Student: The target is a DUF1273 family protein from Eubacteriales: MKDMKTVCVTGPREIPKNKIEYVRQELQREIEQAIADGFTRFLSSMSNNVDLDFAAIVAKKKKQYPELYVEAVIPYSDRVKSKDKRFQELMPQCSGVKVISNERDRDCYFARNRYLVEKSERVIAVSDGKQKSDAAQTLRMAAAKGLELRIIDISDERIE

The starting nanobody, numbered sequentially, is: EVQLQASGGGLVQAGGSLRLSCAASGRTSSIAAMAWFRQAPGKEREFVTAIILILDITSYTDSVKGRFTISRDNAKNTVYLEMNSLKPEDTAVYYCATGVDKQNYRLGIESSYDYWGQGTQVTVSS

Structure prediction before any mutation:
């Protein structure tokens, strides 16, 4: 774990329905590129559909690349009890779990985002252009630290 | 092809201020990020600051944080560098640069930028 090249994901709470397939295709392409670039540790907060799609894609890739390590980064302890069906299906497929705080407090989400950035060399971000979001905060932290940023832009109405 | 014209340099005393401009022309719709680098005499060119056009995400080298501000005017395809509390060690030729890769951003790395301006001289006297 100490020597593993690490990449994390961030994204908006919701993706417009007409862009879901595009985002999944782009996430897969970026994950494949990260594997080709020697990344083996993949961090996901497991909170929104972008996080869950990312984790799902990496978990499938582990069949071909057994060395891949999927780490769930959970902001507070009780979050692991989520009743979200996809969360419940994907958590057992994660290689490890990092819980940031024992309790839900005002700082746990910022600390989760800081952990993602501090452990990673690359950030894969889905951006809808909204200035006030966890994704924007994570991107700003990552830019300040000089990380490689991979941005999947869905703010434009014209999606290829 | 993107063409860049940097301007606004000059001579200023320590503690003073300058505003640099970088005007882009040509295929400006392809621009994804814009940056300022600087090269002092006898030194390698170094990263100063950049802005990613999506979300206006900025990054600064440590020595200029709190003193320099990058901003942009989308309508004019122009990026600005506001330089305050200038120090003699800020003396350099300042270059603006643009990257057109809309998916991959390595802000402090020269090879990430596809087009470069001629530069503008900033001289800070004691």
């Amino acid at each position: 774990m100490k020597d593993m090249k690490t990449v994390c994901v961030t994204g908006p709470r919701e993706i417009p329905k007409n862009k879901i397939e595009y985002v999944r295709q782009e996430l897969q392409r970026e994950i494949e590129q990260a594997i080709a670039d020697g990344f083996t540790r993949f961090l996901s907060s497991m909170s929104n559909n972008v996080d869950l799609d990312f984790a799902a894609i990496v978990a499938k890739k582990k069949k071909q690349y057994p060395e891949l390590y999927v780490e769930a980064v959970i902001p507070y302890s009780d979050r692991v009890k989520s009743k979200d069906k996809r969360f419940q299906e994907l958590m057992p497929q994660c290689s490890g779990v990092k819980v940031i705080s024992n309790e839900r407090d005002r700082d746990c989400y910022f600390a989760r985002n800081r952990y993602l950035v501090e452990k990673s060399e690359r950030v894969i971000a889905v951006s809808d252009g909204k200035q006030k979001s966890d994704a924007a905060q994570t991107l700003r932290m990552a830019a300040a630290k000089g990380l490689e940023l991979r941005i999947i832009d869905i703010s434009d109405e014209r999606i290829e | 092809e993107v063409q860049l014209q940097a301007s606004g340099g000059g001579l200023v005393q320590a503690g003073g201020s300058l505003r640099l401009s970088c005007a882009a022309s040509g295929r400006t719709s392809s621009i994804a990020a814009m940056a300022w680098f600087r090269q002092a005499p006898g030194k390698e060119r170094e990263f100063v600051t950049a802005i990613i056009l999506i979300l206006d995400i900025t990054s600064y080298t440590d020595s200029v944080k709190g003193r320099f501000t990058i901003s942009r005017d989308n309508a004019k395809n122009t990026v600005y560098l506001e330089m305050n509390s200038l120090k003699p060690e800020d003396t350099a030729v300042y270059y603006c640069a643009t990257g057109v890769d809309k998916q991959n951003y390595r802000l402090g790395i020269e090879s990430s930028y596809d087009y470069w301006g001629q530069g503008t001289q900033v001289t800070v006297s004691s």

Tutor: Every structure and outcome here is computed, and none is measured.

Student: What happens with threonine in place of the binder's Leu55, lysine in place of Ile57 and aspartate in place of Asn104?

Tutor: A large predicted loss, with no reliable pose. In the starting design, our reference, Leu55 lies against target Gly129, Lys130, Gln131 and Ala136, and Ile57 against Leu139 and Arg140. Asn104 hydrogen-bonds to target Glu148 and Arg150. Polar replacements may spoil the CDR2 packing.

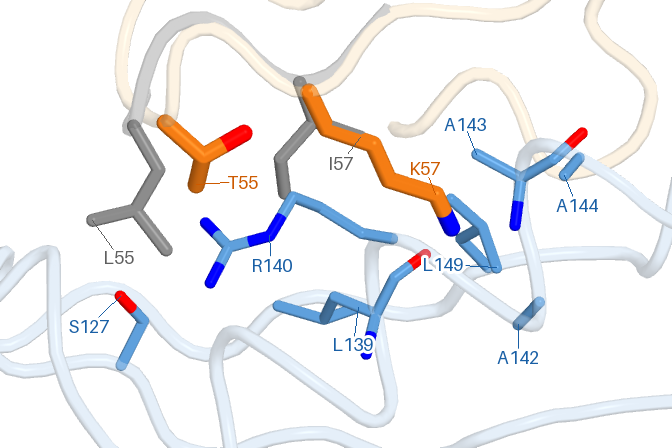
Thr55 and Lys57 overlaid on the reference pose near target Leu139 and Arg140, with old side chains gray, new ones orange and target residues blue. The close-ups each come from a single predicted structure, whose polar contacts are dashed; the discussion ignores those that don't recur across predictions.

Student: And histidine in place of both Ile54 and Ser59?

Tutor: The predicted loss is large, and the placement uncertain. Ile54 normally touches target Ile151 and Asp153, while Ser59 hydrogen-bonds to the backbone of target Ala143. Rings may fit these spots poorly.

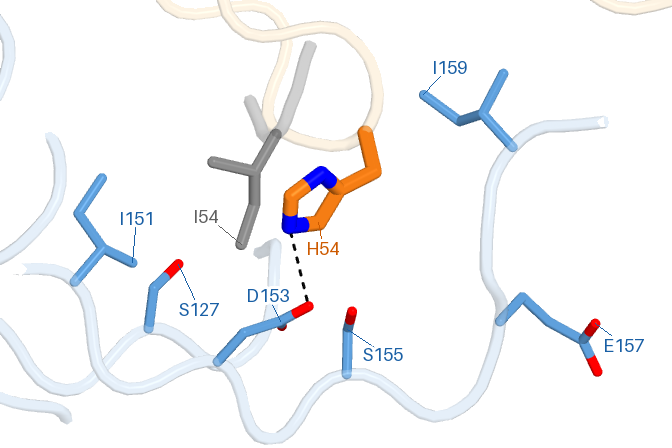
Histidine at binder position 54, with target Ile151 and Asp153.

Student: What about tyrosine in place of Ile54 and Thr58, with tryptophan in place of Ile57?

Tutor: Another large predicted loss, without a dependable pose. Thr58 only grazes target Ala143, but both isoleucines rest on the target, so crowding is plausible.

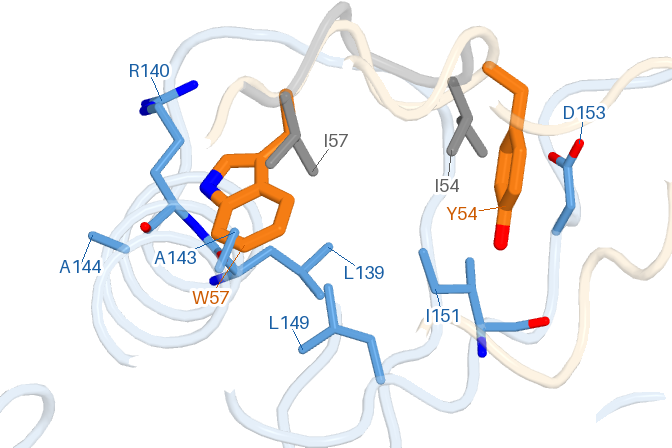
Trp57 and Tyr54 overlaid on the reference pose near target Leu139, Arg140 and Ile151.

Student: Isoleucine in place of Thr58, glutamate in place of Gln103 and aspartate in place of Asn104?

Tutor: This mutant shows a large predicted loss and no settled pose. Gln103, in CDR3, hydrogen-bonds to target Glu26 and Arg29. The new acids could be repelled by target Glu26, Glu30 and Glu148.

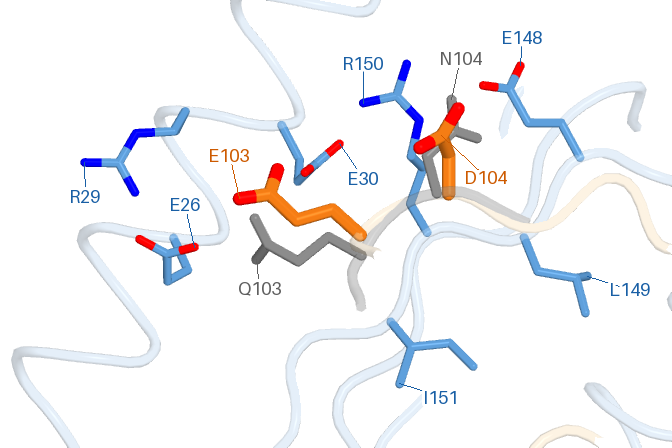
Glu103 and Asp104, with target Glu26, Arg29, Glu30 and Glu148.

Student: Tryptophan in place of Ile57, alone?

Tutor: That suffices for a large predicted loss. No trustworthy pose emerges, but the indole is probably too bulky for isoleucine's seat on target Leu139 and Arg140.

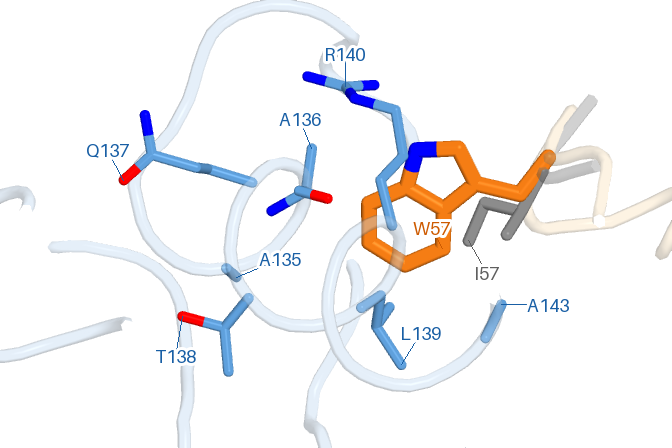
Trp57 overlaid on the reference pose beside target Leu139 and Arg140.

Student: Isoleucine in place of Leu55 and Tyr105, with proline in place of Ser59?

Tutor: Again the predicted loss is large and the pose unresolved. Proline lacks serine's hydrogen-bonding hydroxyl, and isoleucine may not reproduce Tyr105's packing on target Leu149 and Ile151. Any of the swaps could contribute.

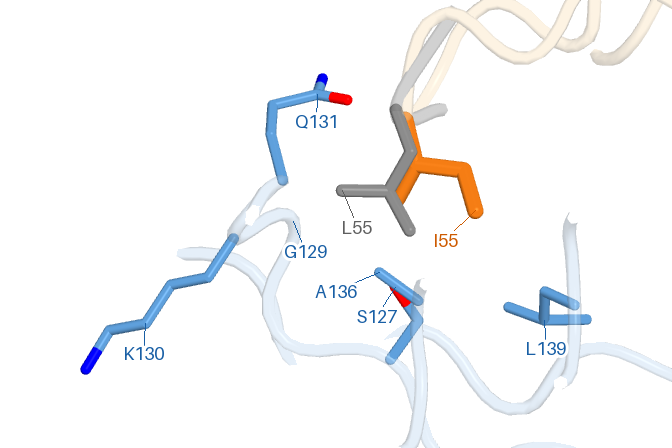
Ile55, with target Gly129, Lys130, Gln131 and Ala136.

Student: Leucine in place of Ile52, tyrosine in place of Gln103 and aspartate in place of Asn104?

Tutor: A plain predicted loss, with no convincing pose. Ile52 only brushes target Leu149 and Ile151, so disturbing the hydrogen bonds at 103 and 104 seems the likelier cause.

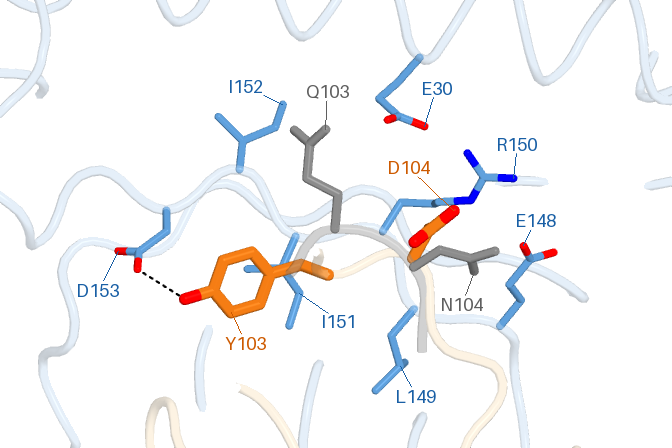
Tyr103 and Asp104, with target Glu30, Glu148 and Arg150.

Student: Arginine in place of Gln103 and asparagine in place of Arg106?

Tutor: A large predicted gain makes this the reference. Arg103 keeps glutamine's backbone pairing with target Ile151, adds a hydrogen bond to that backbone and packs on Ile151 and Ile152. It also forms salt bridges with target Glu26 and Glu30, apparently outweighing the like charge of nearby Arg29. Asn106 lies on target Glu148 as arginine did, while Ile54 leaves Ile151. The contacts point to Arg103, though the swaps come together.

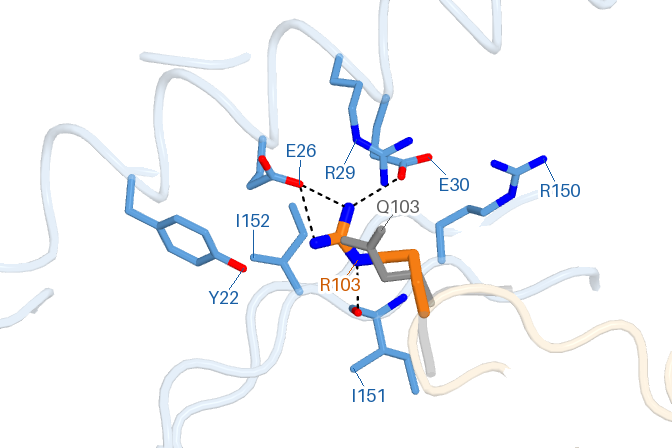
Arg103, with target Glu26, Arg29, Glu30 and Ile151.

Student: Threonine in place of Asn104?

Tutor: It brings a plain predicted gain and is carried forward. Asparagine in the reference packs on and hydrogen-bonds to target Arg150. Threonine does both and also rests on Glu148, which now hydrogen-bonds to the binder's Asn106. Its compact, branched shape may suit this strand better.

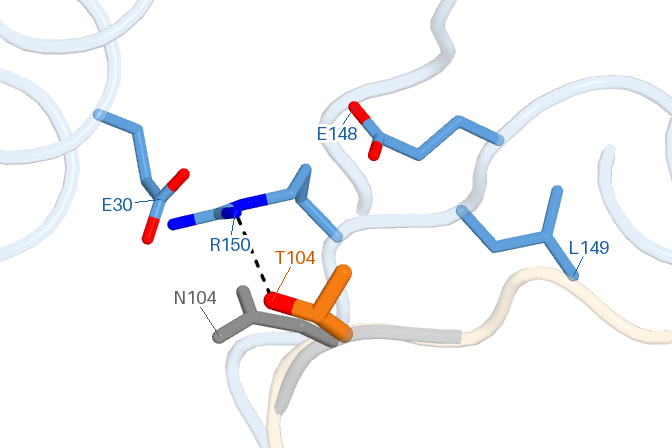
Thr104, with target Glu148 and Arg150.

Student: Arginine in place of Leu55, leucine in place of Ile57 and valine in place of Leu107?

Tutor: The result is a large predicted loss. Arg55 gains hydrogen bonds to target Ser127 and a salt bridge with Asp153, but gives up leucine's packing on Gln131 and Ala136. Leu57 keeps isoleucine's contacts and adds target Ala143, which Val107 no longer grazes. Arg103 loses packing and a hydrogen bond at target Ile151, so the new bonds may cost fit elsewhere.

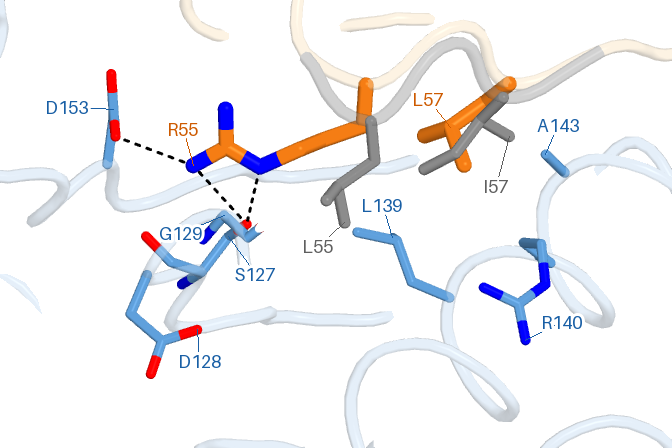
Arg55 and Leu57, with target Ser127, Leu139, Arg140 and Asp153.

Student: Serine in place of Ile54, valine in place of Tyr105 and arginine in place of Asn106?

Tutor: Together they give a large predicted loss. Ser54 abandons target Asp153, and Val105 keeps the backbone bond to Leu149 but not tyrosine's packing on Leu149 and Ile151. Arg106 hydrogen-bonds to the backbone of target Gly146 instead of Glu148. Leu55 and Arg103 also lose contacts. The smaller side chains probably leave gaps.

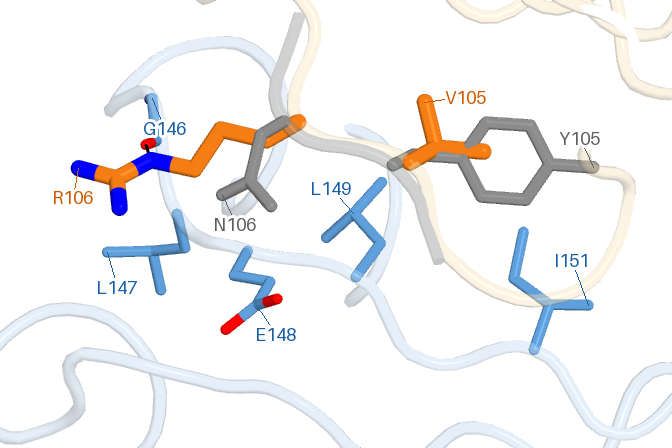
Val105 and Arg106, with target Gly146, Glu148, Leu149 and Ile151.

Student: Tryptophan in place of Ile54 and glutamate in place of Leu55?

Tutor: Here too the predicted loss is large. Trp54 shifts from target Asp153 to Ser127 and Ile151, and Glu55 trades leucine's packing for a hydrogen bond to Ser127. Arg103 again loosens its hold on target Ile151, suggesting that changes in CDR2 can unsettle CDR3.

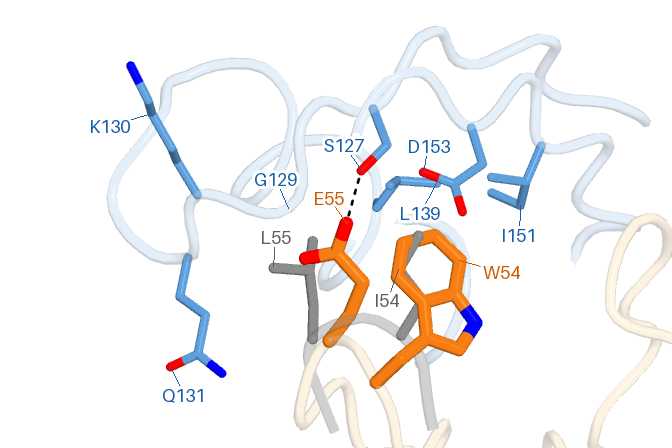
Glu55 and Trp54, with target Ser127, Gly129 and Ile151.

Student: Histidine in place of Gly108?

Tutor: The prediction is essentially unchanged, so the reference stays. Glycine has no lasting contact; histidine reaches target Gly146, but Leu55 slips off Ala136, perhaps cancelling any benefit.

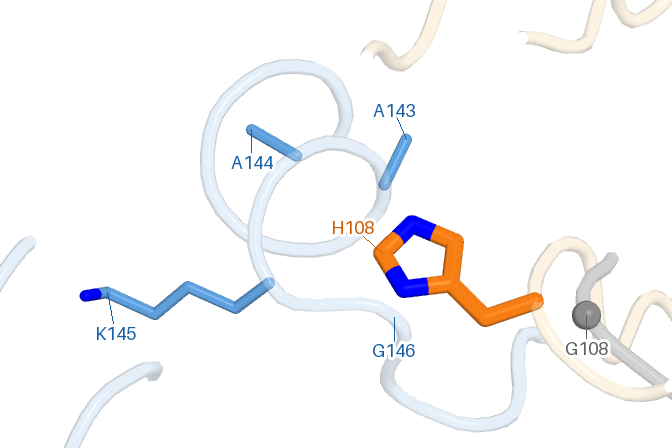
His108, with target Lys145 and Gly146.

Student: Serine in place of Ala33, arginine in place of Asn106 and histidine in place of Gly108?

Tutor: This combination earns a plain predicted gain and becomes the reference. Position 33, in CDR1, makes no lasting target contact before or after. Arg106 lies on target Glu148 without asparagine's hydrogen bond, His108 meets Gly146, Arg103 gains packing on Ile152, and Leu55 leaves Ala136. Since His108 alone is neutral, the other swaps presumably matter, but the contacts don't clearly explain how.

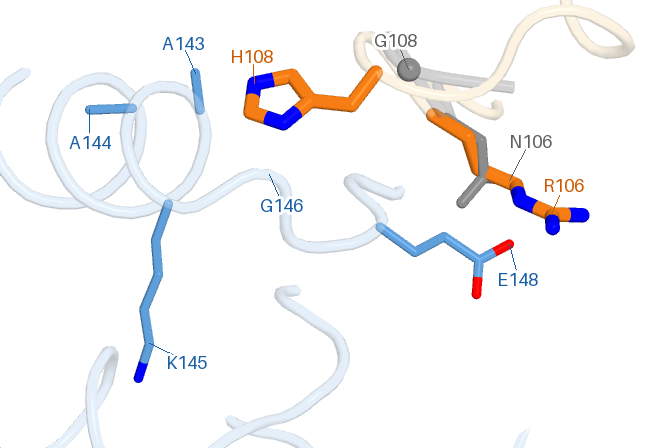
Arg106 and His108, with target Gly146 and Glu148.

Student: Phenylalanine in place of Leu55 and glutamate in place of Arg106?

Tutor: A large predicted loss follows. Phe55 spreads beyond target Gly129 onto Ser127, Ile151 and Asp153, seemingly displacing Ile54. Glu106 puts a negative charge beside target Glu148, likely repelling it. Arg103 also loses packing on target Arg150 and a hydrogen bond to Ile151, and sits close to the positive Arg29.

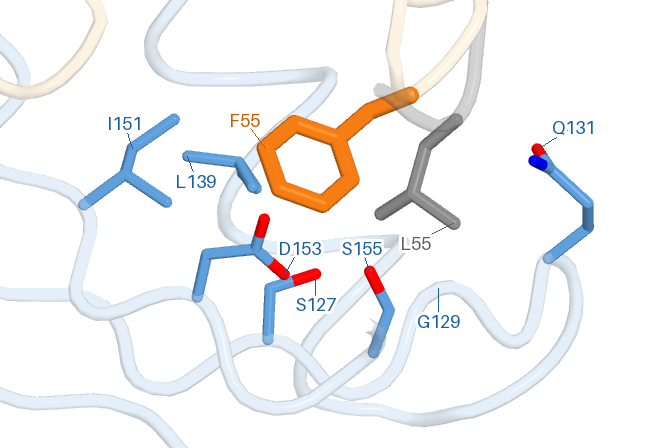
Phe55, with target Ser127, Gly129, Ile151 and Asp153.

Student: Tyrosine in place of Leu55 and aspartate in place of Ser59?

Tutor: They produce a large predicted loss. Tyr55 leaves target Gly129 for Ser127, Ile151 and Asp153, hydrogen-bonding to the last, while Ile54 loses its contact there. Asp59 forfeits serine's packing and hydrogen bond at target Ala143. A carboxylate normally cannot donate to a backbone carbonyl, which may be why.

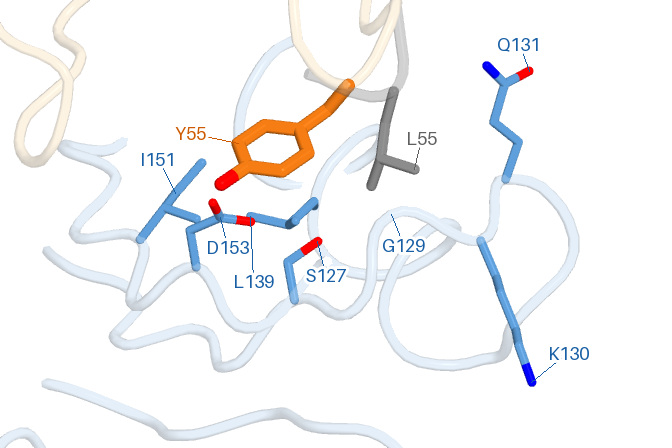
Tyr55, with target Ser127, Ile151 and Asp153.

Student: Which design is best overall?

Tutor: The one carrying Ser33, Arg103, Thr104 and His108, with the original Arg106 restored. It shows a large predicted gain over the start and a confidently modelled interface: EVQLQASGGGLVQAGGSLRLSCAASGRTSSIASMAWFRQAPGKEREFVTAIILILDITSYTDSVKGRFTISRDNAKNTVYLEMNSLKPEDTAVYYCATGVDKRTYRLHIESSYDYWGQGTQVTVSS

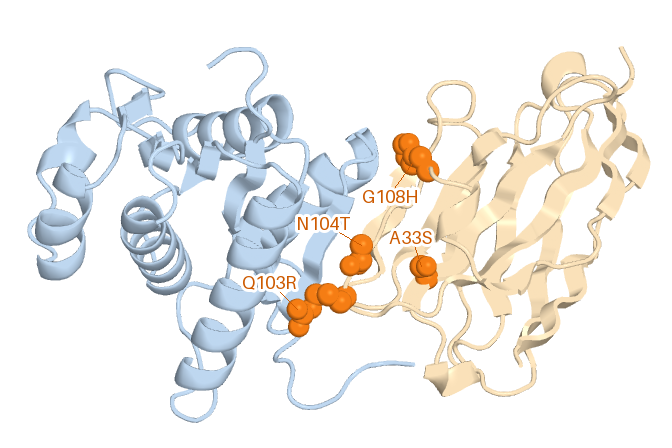
The final complex, with the target pale blue, the binder pale orange and side chains differing from the start as orange spheres.

Student: What does this target want from a binder?

Tutor: The predictions favor a CDR3 that pairs its backbone with the target strand at Leu149 and Ile151. Along it, they favor a long, positive side chain at 103 for target Glu26 and Glu30, compact threonine at 104 against Glu148 and Arg150, and tyrosine at 105 covering Ile151. Arginine or asparagine suits 106.

In CDR2, they favor the original aliphatic residues: Ile54 on target Asp153, Leu55 on Gly129, and Ile57 on Leu139 and Arg140. Small Ser59 supplies the hydrogen bond to target Ala143.

They disfavor tryptophan at 57 most directly. Mutants with rings or charges at 54, 55 or 59, or acids at 103, 104 or 106, also fare worse, though those swaps always come with others. New contacts seem to help only when the existing fit survives.